# Shaping a minibinder for a NUDIX hydrolase

Our target is a NUDIX family hydrolase from the Terrabacteria group. The site we are looking at combines an exposed strand, nearby loops, and a helix bearing both acidic and hydrophobic side chains.

Target sequence: MEENMEIFKNKLIVHGLIIIDEKYIVIKRSAIKRGKPNVFPKYWDIPGGSVEDYETPVEALVREIKEEVGLDVNIKQIIHEDSNYDKSKNIMFTRLVYKCSLKETGCLPIIKLDPEEHTEYRLISSLEDLNTEKIVPFLADILLDKQ

We begin with a mostly helical binder of 67 residues: DEERDAKSLELQRKAIFSKRLLRRGPKASIAELKEVLATVDEMEEHHGIIDMGIYFDAKRLLAKARQ

In silico complex, binder last:
Amino acid sequence: MEENMEIFKNKLIVHGLIIIDEKYIVIKRSAIKRGKPNVFPKYWDIPGGSVEDYETPVEALVREIKEEVGLDVNIKQIIHEDSNYDKSKNIMFTRLVYKCSLKETGCLPIIKLDPEEHTEYRLISSLEDLNTEKIVPFLADILLDKQ
Amino acid sequence: DEERDAKSLELQRKAIFSKRLLRRGPKASIAELKEVLATVDEMEEHHGIIDMGIYFDAKRLLAKARQ
Repeated sequence: MEENMEIFKNKLIVHGLIIIDEKYIVIKRSAIKRGKPNVFPKYWDIPGGSVEDYETPVEALVREIKEEVGLDVNIKQIIHEDSNYDKSKNIMFTRLVYKCSLKETGCLPIIKLDPEEHTEYRLISSLEDLNTEKIVPFLADILLDKQ
Repeated sequence: DEERDAKSLELQRKAIFSKRLLRRGPKASIAELKEVLATVDEMEEHHGIIDMGIYFDAKRLLAKARQ
């Protein structure tokens, strides 16, 4: 394949650490997405995705959480930021991770996954609840800081 | 693939230690900072992305340690 000079781009991605009774919702990335190997396949992640044109980061995160886990949330403060450069695409991805809470309390949440994107969910208290599993790096950082 | 999974878990542990090392700032040794940069290279090879925060922090601290 011939190398093309891609125009440099900055893209925002957002993630939500949803806290329910001192536990966190984590979701496991699928191995195959749209017939192709996924990025970070079978890694534990938290809900999130790209900020689209004409969206604020908060709007994007509310949308992504609804799409990926079927929950309505209040978005709280940013708790983590990082940047990762993809050389092949010439894109700098900046991630904002927000603390989130459920809008509806007092009931067990009904979590609905899109199995094409995520195959499993868990409510965990700490990094050790995923000790032998692969975890996306930024999530490992966040969970380690809370201990 | 079990070999790929084992490498992923190894890199996960190394990344955690690298970030803790960088928080120590000037207390990190030259040898430790070189290991951090090696971890960044391994993660790029394995995942296709460069963690720019770790990379720049390690390079900055290494340059200061060599003065």

Keep in mind that every structure and binding outcome here is a computer prediction, with nothing measured. Each trial changes the parent sequence, meaning the best design so far, and is judged against it.

## The target's helix and its surroundings

Let's start with K19→L/I50→R. Binder K19 forms a salt bridge with target D141, while I50 shares a backbone hydrogen bond with target Y85. Predicted affinity increases greatly, and this becomes the parent sequence. L19 rests against target D141 and L144, R50 keeps the backbone bond, and binder R23 now engages D141. Leucine may add hydrophobic packing while arginine takes over the charge pairing, but we cannot credit either change alone.

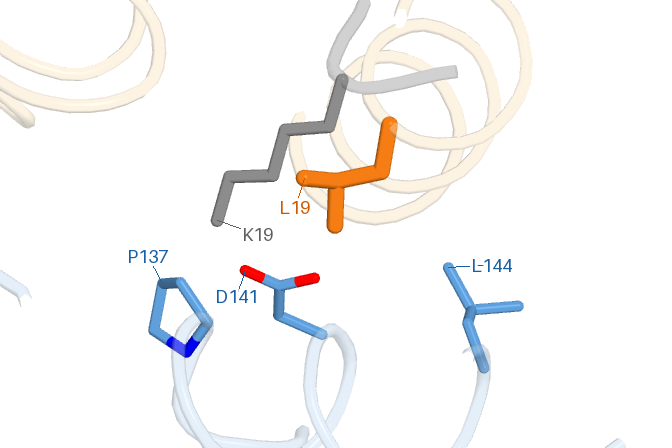
K19→L, with the old side chain in gray, the new one in orange, and target P137, D141 and L144 in blue. In every panel, a dashed line is a polar contact in that particular model; the text follows the consensus of the predictions, so the two can differ.

Next is R23→H. The arginine pairs with target D141 and D145, bonds to the D141 backbone and leans on L144. The variant ranks far worse, and no reliable bound arrangement emerges. Histidine, shorter and mostly neutral, probably cannot serve both acids.

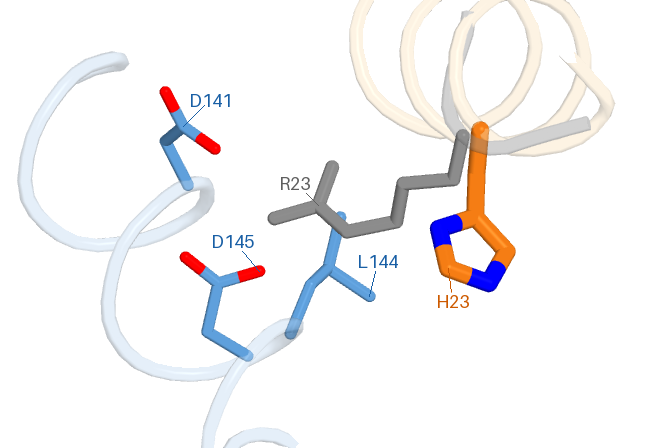
R23→H laid onto the parent's pose, beside target D141, L144 and D145.

With S8→Q/L19→E, we alter a hydrogen bond to target Y43 and the packing against target D141 and L144. Computed binding goes down steeply, leaving the binder's placement uncertain. Glutamate may repel D141, or glutamine may crowd Y43.

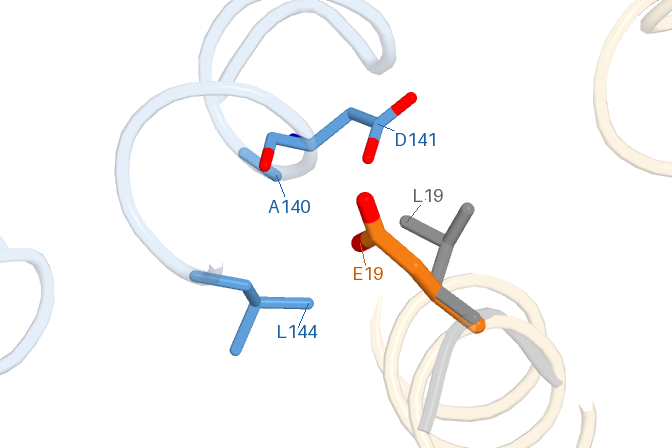
L19→E laid onto the parent's pose, near target A140, D141 and L144.

Now take Q12→I/L19→K. Binder Q12 bonds to the backbone of target E133 and I135, and L19 lies against the target's helix. This pair ranks far worse, with no dependable complex. Isoleucine's side chain cannot form those bonds, and lysine gives up leucine's compact hydrophobic shape, so both could contribute.

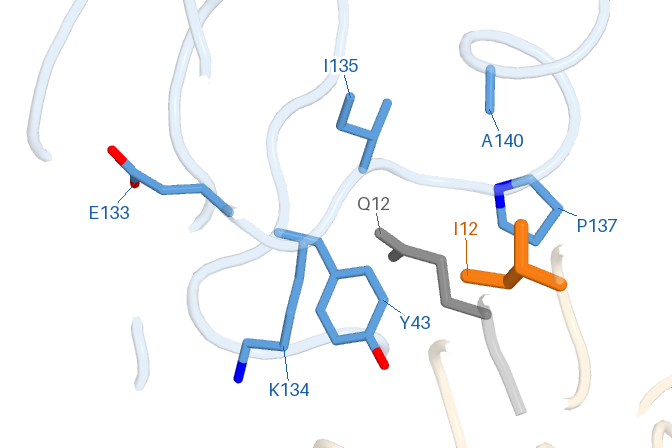
Q12→I among target Y43, E133, K134, I135, P137 and A140.

I16→Y replaces a side chain touching target L144. Predicted affinity decreases. The tyrosine meets target A140 instead, and binder R20 and R23 also lose contact with L144, suggesting that the bulky ring disturbs its neighbours' fit.

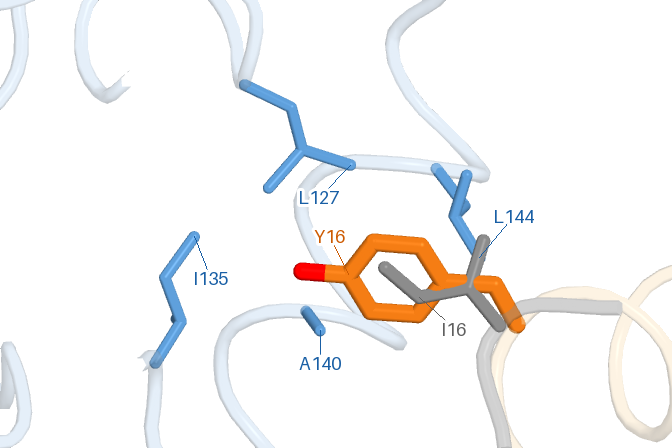
I16→Y with target L127, I135, A140 and L144.

## The K134 loop, aromatic patch and strand

D5→E lengthens the acid that pairs with target K134. Computed binding goes up, and we carry E5 forward. The salt bridge persists and no new contact appears. Extra reach might ease its geometry, though the contacts alone don't explain the gain.

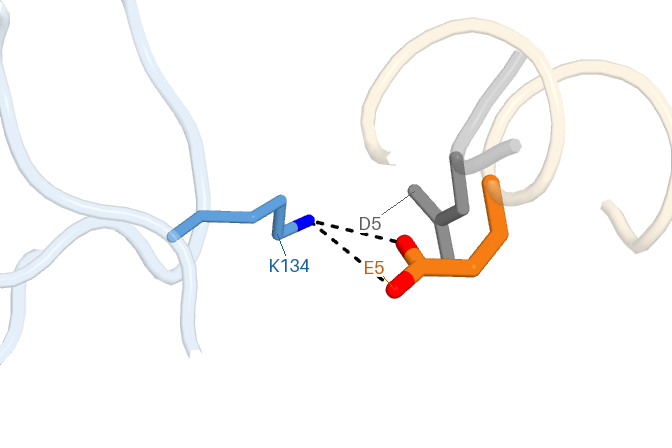
D5→E opposite target K134.

What about H47→F? The histidine sits against target F40 and Y43 and hydrogen-bonds to the latter. The change ranks worse. Phenylalanine still touches both rings, so the missing hydrogen bond is the likely cost.

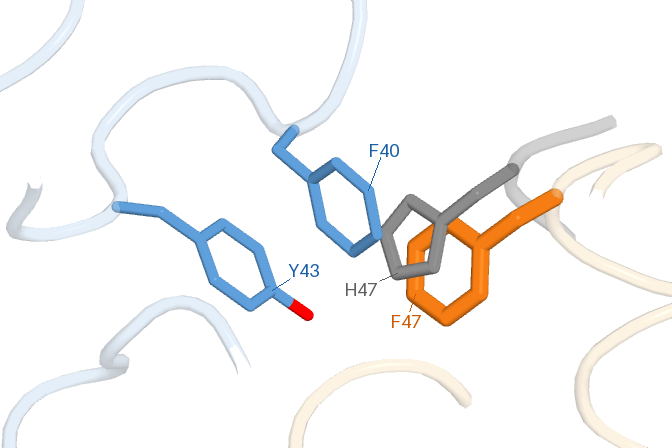
H47→F beside target F40 and Y43.

On the binder's strand we have R50→V/D51→S. R50 makes its backbone bond to target Y85, while D51 only grazes target S83, N84 and P137. Here predicted affinity decreases. V50 keeps the bond and even adds packing against Y85, and S51 stays marginal, so the contacts offer no clear cause.

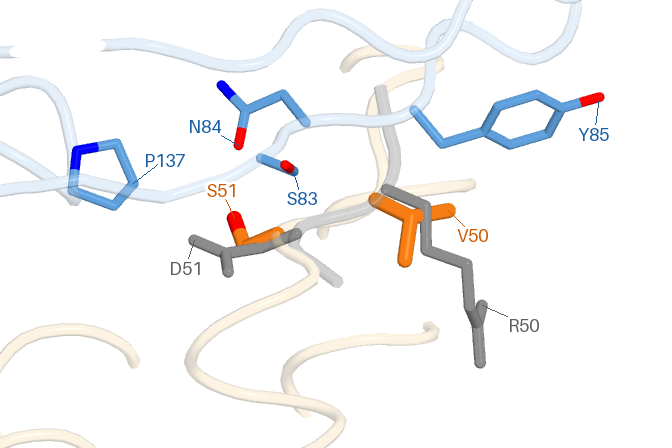
R50→V/D51→S along target S83, N84, Y85 and P137.

## Along the binder's first helix

S8→G removes a side chain that, in the current parent sequence, just brushes target Y43 and K134. The result ranks far worse, and the binder cannot be placed with confidence. Glycine's flexibility may weaken the helix, so light contact doesn't make a position free to vary.

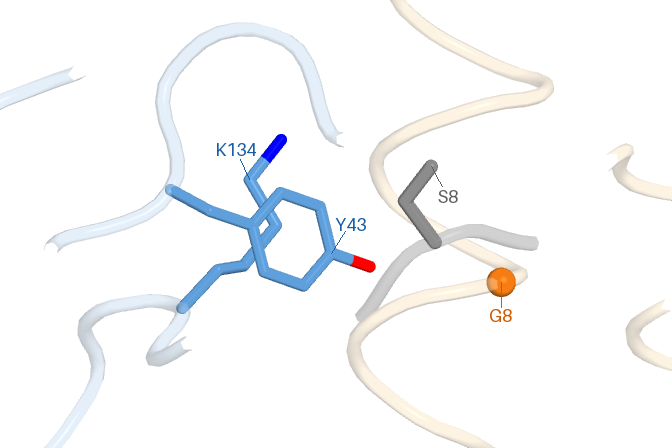
S8→G laid onto the parent's pose, near target Y43 and K134.

R23→N returns us to the arginine spanning target D141, L144 and D145. Computed binding goes down sharply. Asparagine scarcely reaches D145, and as with histidine, lost length and charge are the likely explanation.

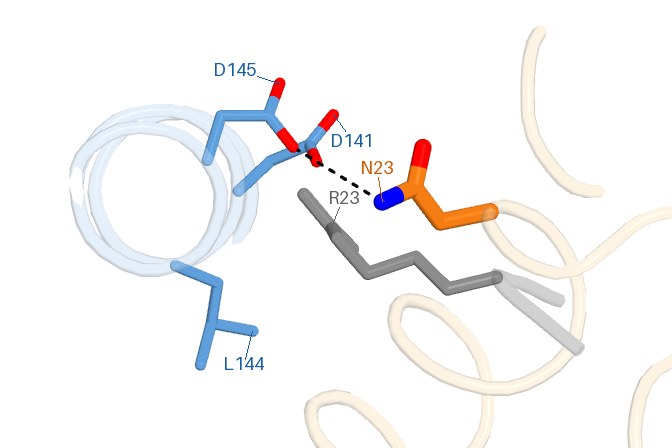
R23→N facing target D141, L144 and D145.

In I16→K/R23→I, that same arginine changes along with an isoleucine now only skimming target A140. We get a large decrease in predicted affinity and no trustworthy pose. Losing the salt bridges could be enough, although lysine near a hydrophobic surface may add a penalty.

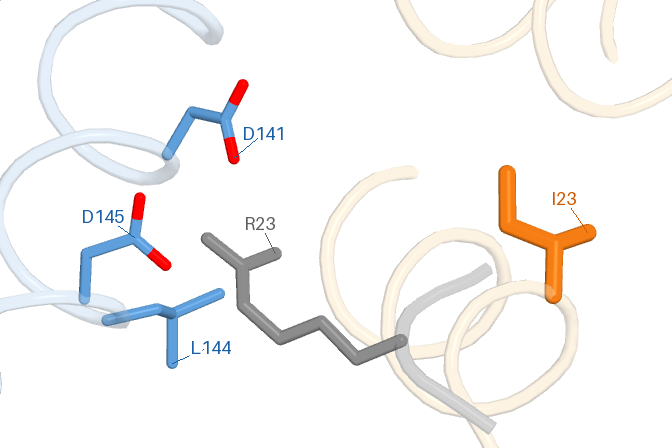
R23→I laid onto the parent's pose, by target D141, L144 and D145.

E5→Q swaps the acid paired with target K134 for an amide of similar size. It ranks far worse. Glutamine still hydrogen-bonds to the lysine, which suggests that the negative charge itself is what counts.

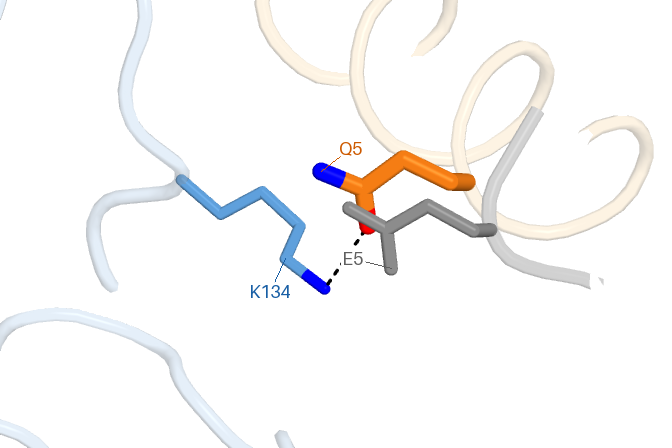
E5→Q next to target K134.

Consider L9→S/Q12→Y. Both original residues lie against target K134, and Q12 also bonds to the backbone of target I135. Computed binding goes down a long way. S9 hardly meets K134, while Y12 contacts K134 and I135 without the hydrogen bond. Either loss could be responsible.

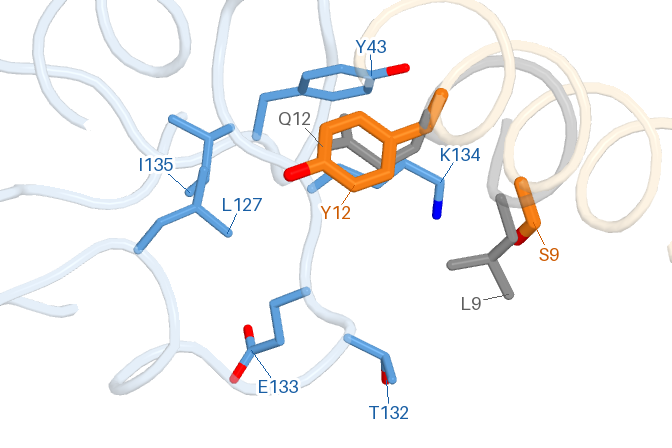
L9→S/Q12→Y with target Y43, L127, T132, E133, K134 and I135.

E5→K/L9→A changes both the acid and the leucine that engage target K134. Predicted affinity decreases markedly. Neither new residue holds a lasting contact, although binder S8 regains its bond to target Y43. Plausibly, lysine is repelled by K134 and alanine is too short to reach it.

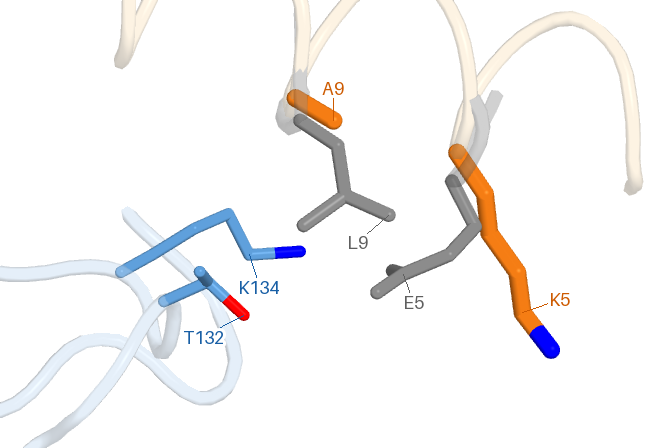
E5→K/L9→A near target T132 and K134.

## Bonds to the target's backbone

R50→N changes a residue that holds target Y85 through backbone atoms. This variant ranks far worse and yields no convincing bound structure. The parent's contacts don't tell us why; perhaps asparagine is less suited to an extended strand.

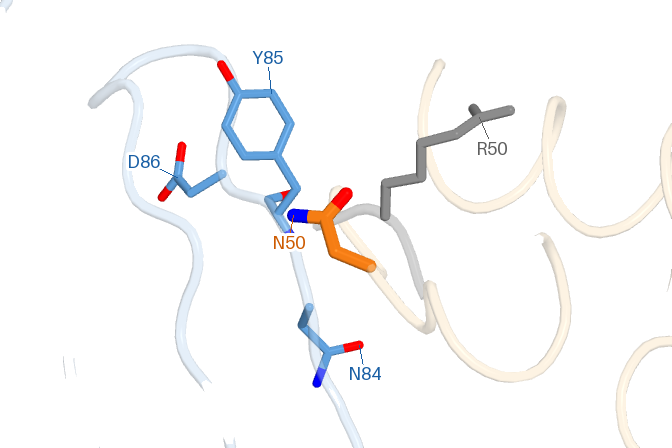
R50→N laid onto the parent's pose, along target N84, Y85 and D86.

Q12→S shortens the side chain that touches target K134 and bonds to the I135 backbone. Computed binding goes up strongly, giving us a new parent sequence. Serine keeps both interactions and adds contact with target Y43, while binder S8 gains hydrogen bonds to Y43 and K134. A smaller polar residue probably lets the helix settle closer.

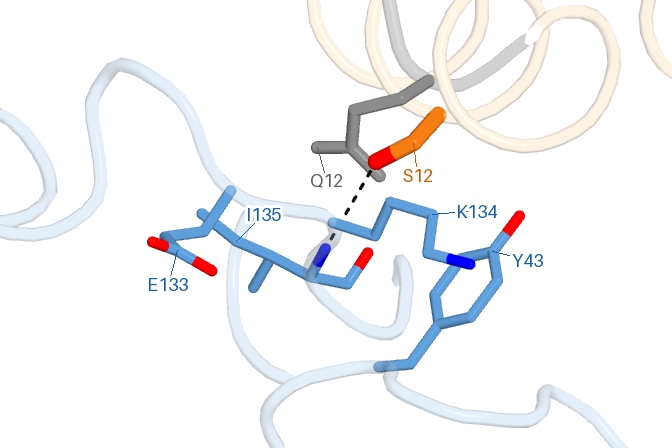
Q12→S among target Y43, E133, K134 and I135.

## What this target wants

The best design in the series carries D5→E/Q12→S/K19→L/I50→R. It ranks far better than the start, and its interface is confidently predicted.

Its sequence is: DEEREAKSLELSRKAIFSLRLLRRGPKASIAELKEVLATVDEMEEHHGIRDMGIYFDAKRLLAKARQ

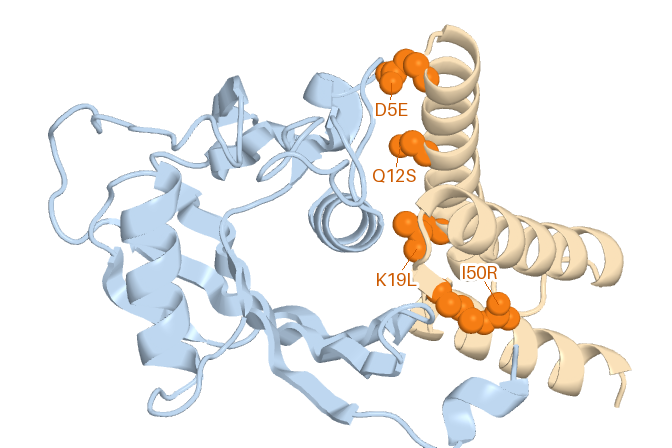
The whole final complex, with the target in pale blue, the binder in pale orange, and side chains that differ from the start as orange spheres.

So, against the target's helix, the predictions favor arginine at binder position 23 to reach D141 and D145. Beside it, they favor moderately sized hydrophobic residues at 16 and 19, although L19 is never tested alone. Around target K134 and Y43, they favor an acid at 5, preferably glutamate, and small hydrogen-bonding serines at 8 and 12. Leucine at 9 also seems useful, judging from paired changes.

Binder H47 suits the aromatic patch, apparently because it both packs and hydrogen-bonds. Along the target's strand, binder I49 and M52 supply packing, though neither is varied, and R50 and M52 supply backbone bonds. Arginine is the preferred residue tried at 50, for reasons the contacts leave open.

The predictions argue against removing the charge at 5 or 23, and against glycine at 8, tyrosine at 16, phenylalanine at 47 or asparagine at 50. More tentatively, they discourage charged residues at 19 and bulky ones at 12.